A binder at this site had to satisfy a chemically mixed surface, where a helical segment and a neighbouring strand presented acidic, polar and hydrophobic side chains close together. The target was a PKD domain-containing protein from Rothia, possibly a single domain of it, and the binder was a nanobody (VHH). All structures and binding outcomes here were predicted in silico from a model's assessment of the interface, not measured.

Target sequence: MRTDRRTGQTYLCTPKTPEGQDPAPVEYTLPDGEVIEAPAPIVVNAEDFRNLGILPSTAHQERAPHTLKNYNTNFWASPQEQTFDIEMGGVPVQVRATPVSYRFDYGDGESLNTVNAGYQLGEEVWDEPTPTSHKYVQPGDYTYAVTTFYRGEFSVAGGPWQVIDGTGEAVSEGQLVRVWRTQVGLVADDCSADGGAWGCPGTDR

Starting nanobody: QVQLVESGGGLVQVGGSLRLSCVVSGSTFDDSSVGWYRQAPGKRREMVADIKSNGTKIYAGSVKGRFTISRDNAKKTSYLQMNNVKPEDTGVYYCRLEGDGEYWGQGTQVTVSS

Here is the predicted structure of the unmutated complex.
């Protein structure tokens, strides 16, 4: 189904014949009044959508890059809707990508699939679970990333928005997570003086 | 084992022209889409142009009427003809192949000087 840009009317597109013959040419009226004839209706498909260079959400960690073994480490994403202005067959097309779900990969073999981007707690808040928080059971260095999944829509020559059949995805830049041992009774300011001590970088964490 | 090698970058005057090439090896190429992306310092990588296996061309609005993408399946090569270049066109240009997998070249620098 598509809208005639000149009249604003929406009508059912003529289906292909049983043999898959080409659809009839379509006229598009640009905002400046110029008329362009396309040999077929302009469609942004899933492949086109994925090829636009959709950006990932920004991946966040409370007190990055540091956390403690067995603590609830808060992670969240900052998603954003994105719009792309492109040209297909001489016709301007807008595409928009709307974030709809996330996969949090925590780097220790665990992941979470969710519709929740999470939220920041604040630097004074420790060990508070959130919908997207994670506990590491071993000290060490891990790489954390968030994949954002997008629903796509497109508008041809300023016409009505149409849904793209398929989804896009984008993976954030990997972020270092440095997991320290919990050390009872020690002040954690001395790793530069004793790099070999337990709980410090480069030790058995 | 798929490799993409960009060439043709360099220094070009505002209003001038430059042609980039991307030679692909180790793939069927004919069944893949191939595209050009650019990244300026401090900016995100953005799509510039894409050409599908069936020859359909897609351009970013910012390069409309100035850049032309093409492909030569016999040589497994994509071209980006850049005309009437602007300072905003400065950046590293990457070739991208999309088919059975996604592959990127290492990029070629384009610098537009006034």
């Amino acid at each position: 189904m598509r809208t005639d840009r000149r009249t604003g009317q929406t009508y059912l597109c003529t289906p292909k014949t049983p043999e898959g013959q080409d659809p009839a040419p379509v006229e598009y009226t640009l905002p400046d009044g110029e008329v362009i004839e396309a040999p077929a209706p302009i469609v942004v498909n899933a492949e086109d959508f994925r090829n636009l260079g959709i950006l990932p959400s920004t991946a966040h960690q409370e007190r990055a890059p540091h956390t403690l073994k067995n603590y609830n480490t808060n992670f969240w994403a900052s998603p954003q809707e994105q719009t792309f202005d492109i040209e297909m067959g001489g016709v301007p097309v807008q595409v928009r990508a709307t974030p709809v779900s996330y996969r949090f990969d925590y780097g220790d073999g665990e992941s979470l699939n969710t519709v929740n981007a999470g939220y920041q707690l604040g630097e004074e808040v420790w060990d508070e679970p959130t919908p997207t928080s994670h506990k590491y059971v071993q000290p060490g260095d891990y790489t954390y990333a968030v994949t954002t999944f997008y629903r796509g829509e497109f508008s041809v020559a300023g016409g009505p928005w149409q849904v793209i059949d398929g989804t896009g995805e984008a993976v954030s830049e990997g972020q270092l997570v440095r997991v320290w041992r919990t050390q009872v009774g020690l002040v954690a300011d001395d790793c530069s003086a004793d790099g070999g001590a337990w709980g410090c970088p480069g030790t058995d964490r | 084992q798929v490799q993409l090698v960009e060439s043709g970058g360099g220094l070009v005057q505002v209003g001038g022209s430059l042609r980039l090439s991307c030679v692909v090896s180790g793939s069927t190429f004919d069944d893949s889409s191939v595209g050009w992306y650019r990244q300026a310092p401090g900016k995100r990588r953005e799509m510039v142009a894409d050409i599908k296996s069936n020859g359909t061309k897609i351009y970013a609005g910012s390069v409309k009427g100035r850049f032309t993408i093409s492909r030569d399946n016999a040589k497994k090569t994509s071209y980006l003809q850049m005309n009437n270049v602007k300072p905003e066109d400065t950046g590293v240009y990457y070739c991208r192949l999309e088919g059975d997998g996604e592959y990127w070249g290492q990029g070629t620098q384009v610098t537009v000087s006034s």

Residues were numbered sequentially along each chain, not by an antibody scheme. Each round mutated the best design so far, called the template, and was compared with it.

Round 1 introduced E98N in CDR3. Predicted binding was greatly improved, and the variant became the template. Binder Glu98 had only grazed target Glu47 and Asn51, whereas Asn98 formed a hydrogen bond with Glu47. Replacing a carboxylate with a neutral amide probably relieved repulsion from that acidic residue.

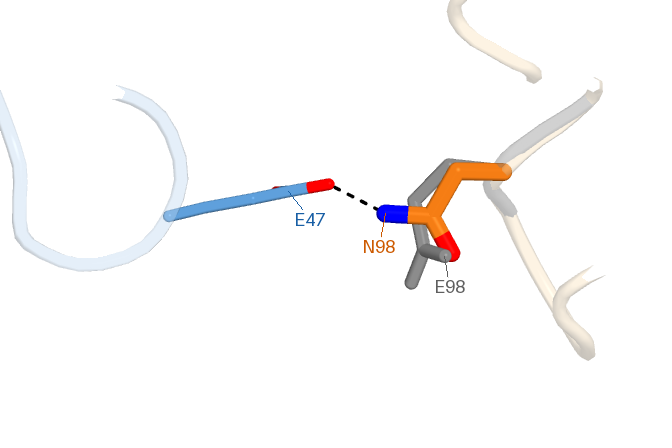
E98N beside target Glu47, with the old side chain in gray, the new one in orange and the target in blue. Dashes in these pictures mark polar contacts in a single prediction; the text counts only contacts that most of the models share.

Round 2 made I58L in CDR2, which was expected to hurt severely and was discarded. Leucine rested against target Ile86 and Met88 just as isoleucine had, so the contacts did not explain the loss.

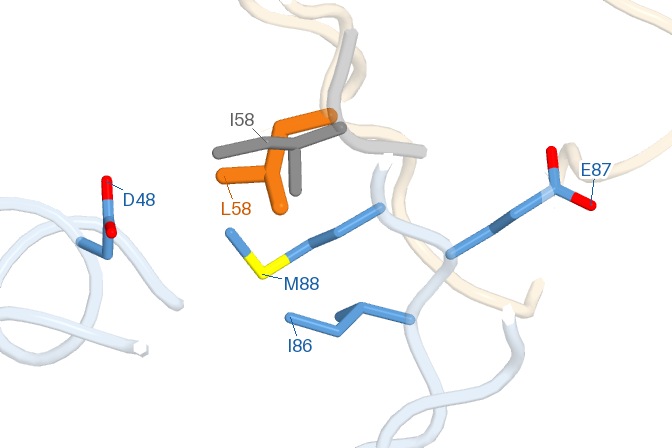
I58L with target Asp48, Ile86, Glu87 and Met88.

In round 3, S33R in CDR1 gave what was expected to be a stronger binder, and it was carried forward. The short serine had scarcely reached target Glu47. Arginine lay against that residue and formed salt bridges with both it and target Asp48. Pairing a long cation with these adjacent acids apparently outweighed the loss of the hydrogen bond from binder Asn98.

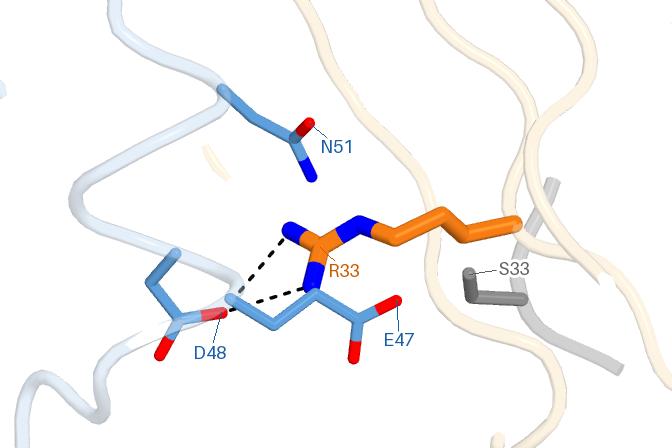
S33R with target Glu47, Asp48 and Asn51.

Round 4 tested Y59G in CDR2. Predicted binding was reduced, so the template kept Tyr59. The main-chain hydrogen bond with target Glu87 survived, binder Ile58 gained contact with target Asp48, and binder Lys64 gained a salt bridge with Glu87. These contacts did not account for the decline, though glycine's flexibility may have contributed.

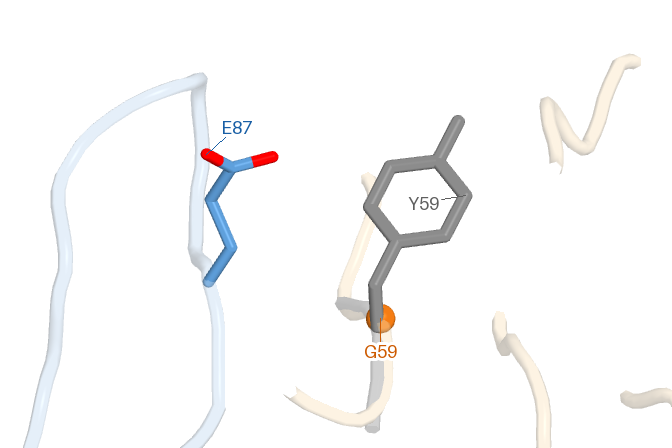
Y59G beside target Glu87.

Round 5 combined K57H and I58R in CDR2 with R96S in CDR3. The variant was expected to be a much weaker binder and was set aside. In the template, Lys57 had made a main-chain hydrogen bond with target Gly89, Ile58 had covered target Ile86 and Met88, and Arg96 had hydrogen-bonded to target Asn51. The variant could not be placed reliably on the target. A charge facing hydrophobic residues was a plausible cause, but no mutation was isolated.

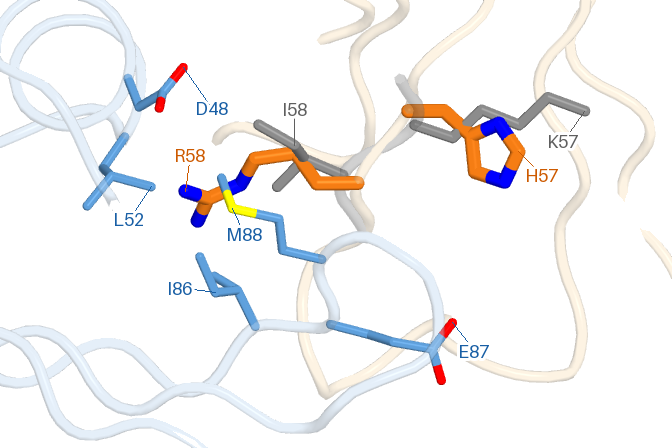
I58R and K57H overlaid on the template's pose, with target Asp48, Leu52, Ile86, Glu87 and Met88.

Round 6 brought together R33Y in CDR1 and K52H and Y59W in CDR2. Predicted binding was sharply reduced, and none was kept. Tyr33 contacted the target helix and hydrogen-bonded to its Asp48, His52 only brushed target Glu47, and Trp59 leaned on target Glu87 without the former main-chain bond. The salt bridges from binder positions 33 and 52 disappeared, as did contacts with target Met88 and Gly89. New contacts with target Asn51 and Leu52 apparently could not compensate.

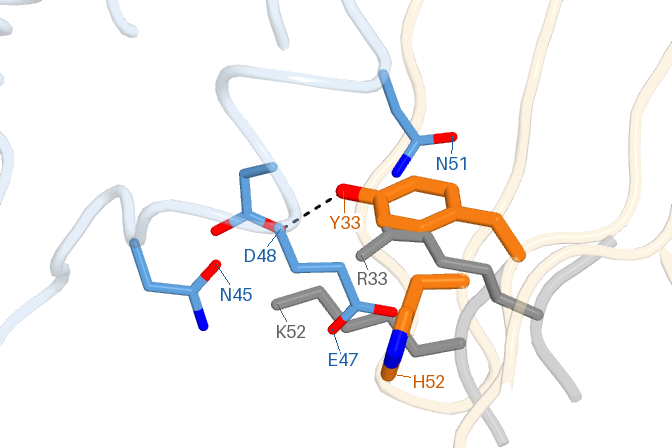
R33Y and K52H with target Asn45, Glu47, Asp48 and Asn51.

Round 7 made R33H alone, which was expected to hurt greatly, and the template stood. Histidine offered a hydrogen bond to target Glu47 in place of arginine's salt bridges with Glu47 and Asp48. Being shorter and mostly neutral, it was probably a poor match for the acidic pair.

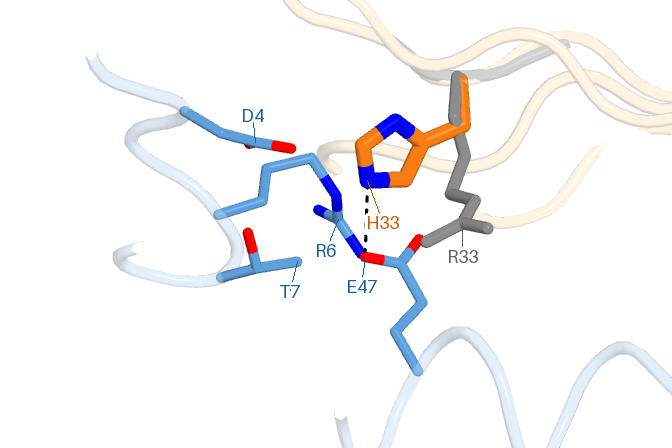
R33H with target Asp4, Arg6, Thr7 and Glu47.

Round 8 changed CDR2 with K52R, T56L and Y59G. Predicted binding was improved, and all three entered the template. Arg52 kept lysine's salt bridge with target Asp48 and added a hydrogen bond to the backbone of target Val43. Leu56 settled against target Met88, where threonine had made no consistent contact, and Gly59 retained the main-chain bond with target Glu87.

Elsewhere, binder Asn98 regained its bond to target Glu47, and binder Asp50 came close to the like-charged target Asp48. Binder Tyr37, Met47 and Ile58 lost contacts with target Asn51, Leu52 and Ile86, respectively. Since Y59G alone had been predicted to hurt, the gain probably came from K52R, T56L or both.

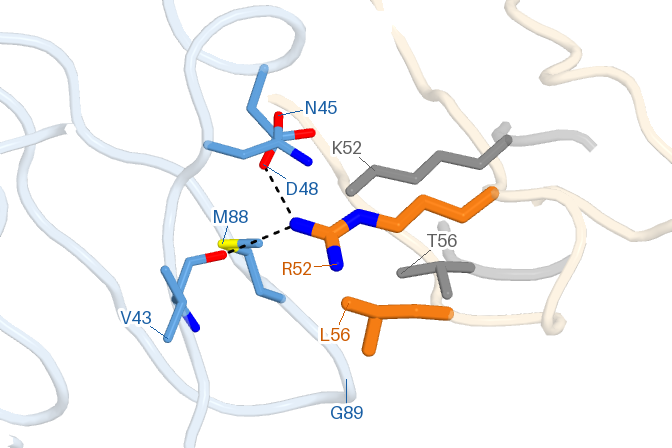
K52R and T56L with target Val43, Asn45, Asp48, Met88 and Gly89.

In round 9, K57F in CDR2 produced what was expected to be a weaker binder, and Lys57 was retained. Phenylalanine preserved the main-chain bond with target Gly89 and added packing against target Glu87 and Gly89. The contacts left the result unexplained, although losing a positive charge near an acidic surface may have mattered.

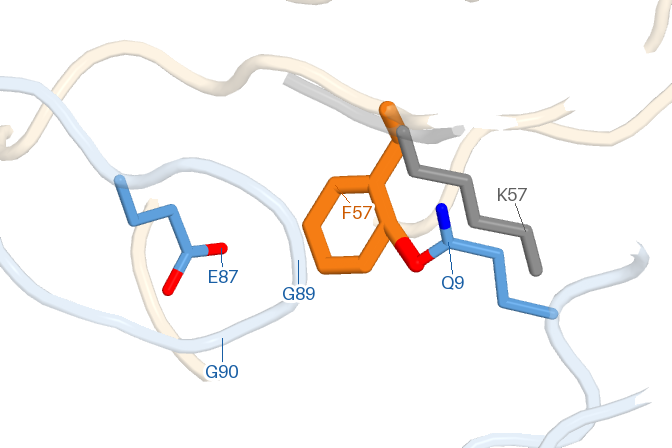
K57F with target Gln9, Glu87, Gly89 and Gly90.

Round 10 combined R33Y, R52N and L56T. Together they were expected to hurt badly and were dropped. Tyr33 packed along the target helix and hydrogen-bonded to its Asp48, but the salt bridges of both arginines were gone. Asn52 and Thr56 made only glancing contact with target Asp48 and Met88, respectively. Contacts also shifted away from target Leu55 and Gly89 toward Asn51 and Ile86. Neutral hydrogen bonds seemed a poor substitute for charge pairing, though the mutations could not be judged separately.

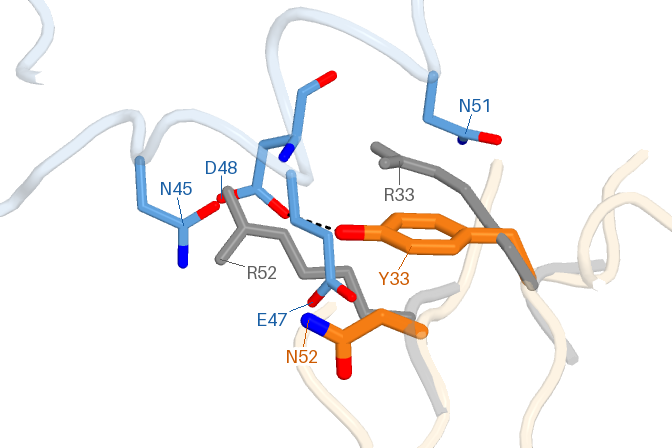
R33Y and R52N with target Asn45, Glu47, Asp48 and Asn51.

Round 11 introduced I58P. Predicted binding was greatly reduced, and the template kept Ile58, which rested on target Met88. No dependable bound arrangement emerged for the variant. Proline may have distorted the binder backbone between positions 57 and 59, both of which had hydrogen-bonded to the target's main chain.

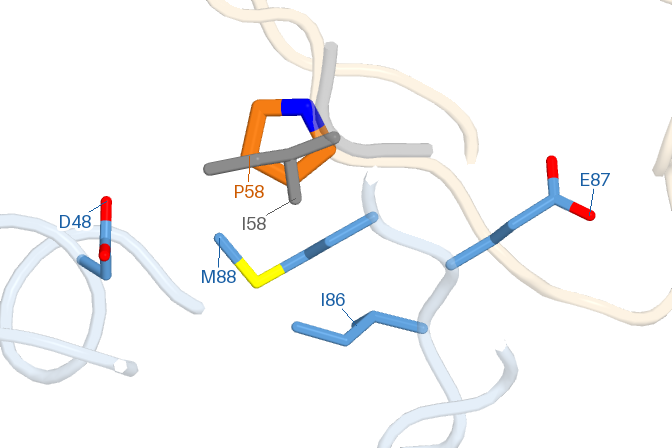
I58P with target Asp48, Ile86, Glu87 and Met88.

Round 12 restored the starting residue with R33S. This variant was expected to be a far weaker binder and was not adopted. Serine had no lasting contact with the target, giving up arginine's packing and salt bridges at target Glu47 and Asp48. Binder Arg96 exchanged its hydrogen bond to target Asn51 for a salt bridge with Glu47, apparently an inadequate replacement.

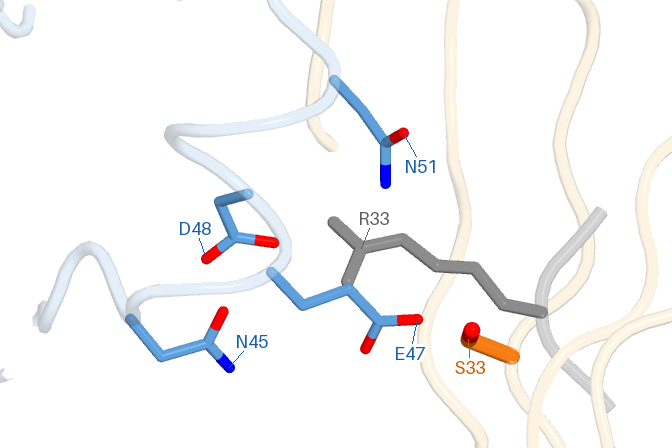
R33S with target Asn45, Glu47, Asp48 and Asn51.

Round 13 repeated I58L on the current template. Predicted binding was again greatly reduced, and isoleucine stayed. Leucine maintained contact with target Met88 and also reached target Asp48, while binder Arg44 gained contact with target Pro56. No lost contact explained this, but the same result in two backgrounds suggested that isoleucine's β-branched shape mattered beyond its hydrophobicity.

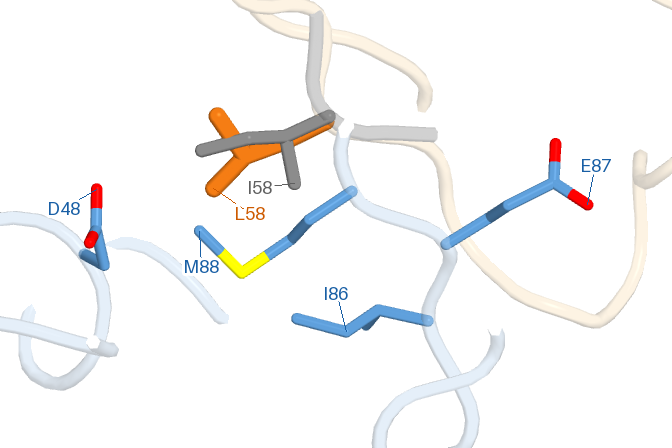
I58L among target Asp48, Ile86, Glu87 and Met88.

The mutation in round 14, N98Y, was expected to hurt and was left out. Tyrosine only skimmed target Glu47 and Asn51, forfeiting asparagine's hydrogen bond, and binder Arg33 lost its packing against target Glu47 and Asp48. The bulky ring may have disturbed how that arginine sat on the helix.

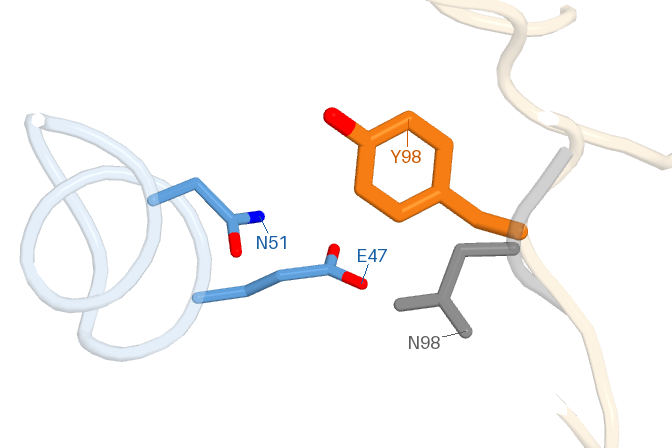
N98Y with target Glu47 and Asn51.

With G59M in round 15, predicted binding was essentially unchanged, and the template kept Gly59. Both residues made the same main-chain hydrogen bond with target Glu87, and the methionine side chain added no contact.

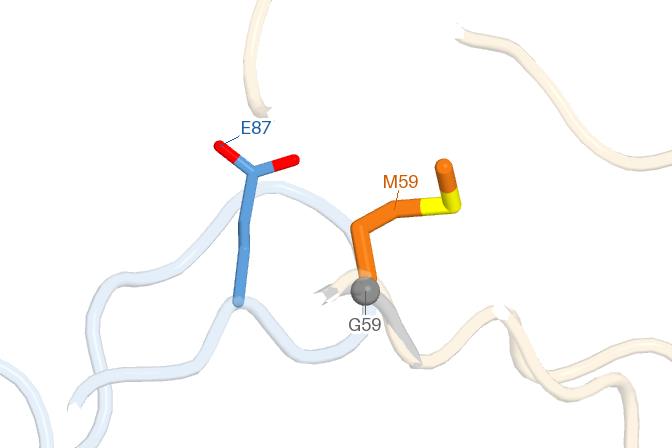
G59M beside target Glu87.

Round 16 placed D50S, L56V and I58N in CDR2. The result was expected to be a much weaker binder and was discarded. In the template, Asp50 had sat near target Asp48, while Leu56 and Ile58 had rested on target Met88. The variant's position on the target was uncertain. Any relief of charge repulsion may have been outweighed by poorer hydrophobic packing, but the individual effects were unresolved.

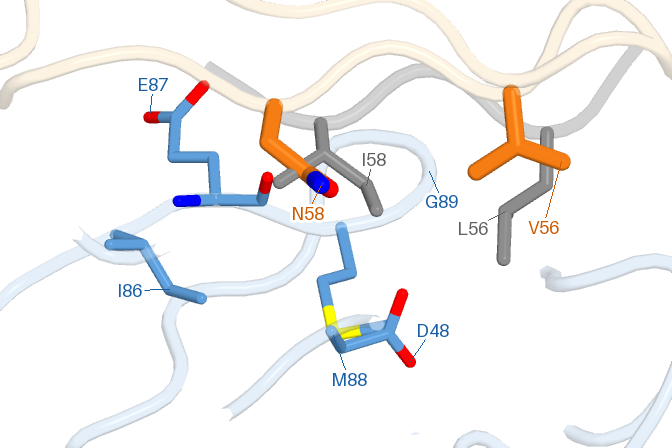
I58N and L56V with target Asp48, Ile86, Glu87, Met88 and Gly89.

Round 17 tested N98K, which left predicted binding about the same, so Asn98 remained. Lysine made only marginal contact with target Glu47, replacing the hydrogen bond without forming a salt bridge, and binder Arg33 lost its packing on target Asp48. This tolerance suggested that the gain in round 1 owed more to removing the acid than to adding a hydrogen bond.

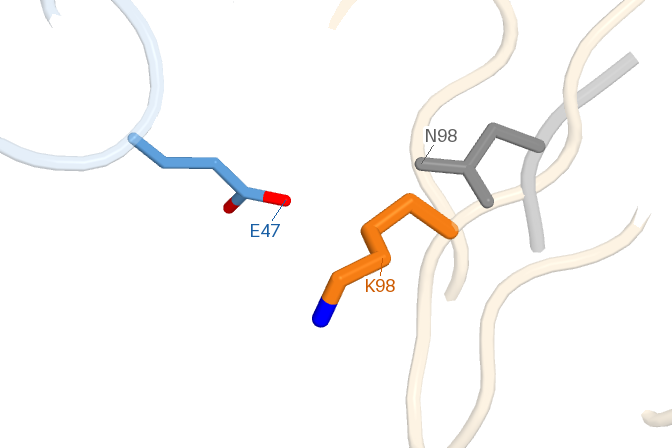
N98K beside target Glu47.

Round 18 reversed a charge with R52E. It was expected to hurt severely, and the template was retained. The salt bridge with target Asp48 and the bond to the backbone of target Val43 gave way to a carboxylate close to Asp48, making repulsion a likely cause. Binder Arg33 also lost packing on Asp48, and binder Tyr37 replaced Arg96 as the hydrogen-bond partner of target Asn51.

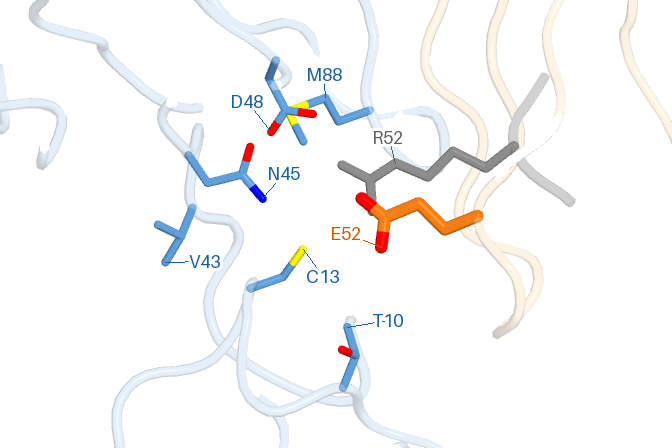
R52E with target residues including Val43, Asn45, Asp48 and Met88.

The best design overall was the template from round 8, which carried S33R, K52R, T56L, Y59G and E98N. Its interface was modelled with confidence, and it was expected to be a far stronger binder than the starting nanobody.

Final nanobody: QVQLVESGGGLVQVGGSLRLSCVVSGSTFDDSRVGWYRQAPGKRREMVADIRSNGLKIGAGSVKGRFTISRDNAKKTSYLQMNNVKPEDTGVYYCRLNGDGEYWGQGTQVTVSS

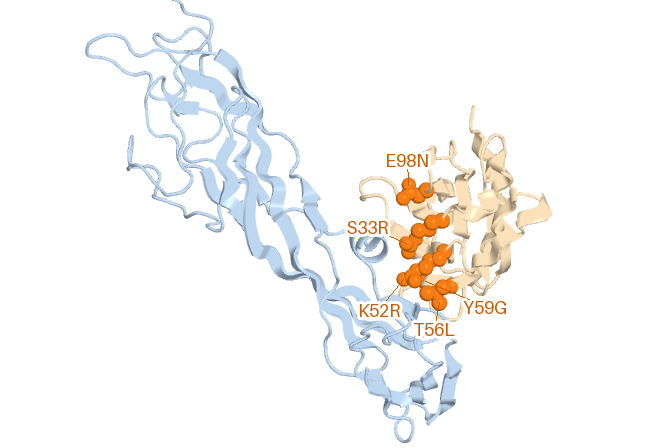
The final complex, with the target in pale blue, the binder in pale orange and side chains that differ from the start as orange spheres.

The predictions favored long, positively charged side chains facing target Glu47 and Asp48. Arginine was preferred at binder position 33, where serine or histidine was very costly, and position 52 suited a cation and disfavored an acid. Binder position 98 accepted asparagine or lysine, while glutamate and tyrosine fared worse. Against target Met88, the predictions favored isoleucine specifically at binder position 58, where even leucine was a poor substitute. Binder Leu56 shared that patch, although its contribution was never isolated.

Binder positions 57, 59 and 61 paired through their backbones with target Gly89, Glu87 and Asp85. Side chains still mattered there, with lysine preferred to phenylalanine at 57, and tyrosine to glycine at 59 in a direct comparison. Binder Arg44, Lys64 and Arg96 completed the interface at target Leu55, Glu87 and Asn51. Overall, the predictions argued against adding acids near the acidic pair, trading its salt bridges for neutral contacts, or putting proline in the paired backbone segment.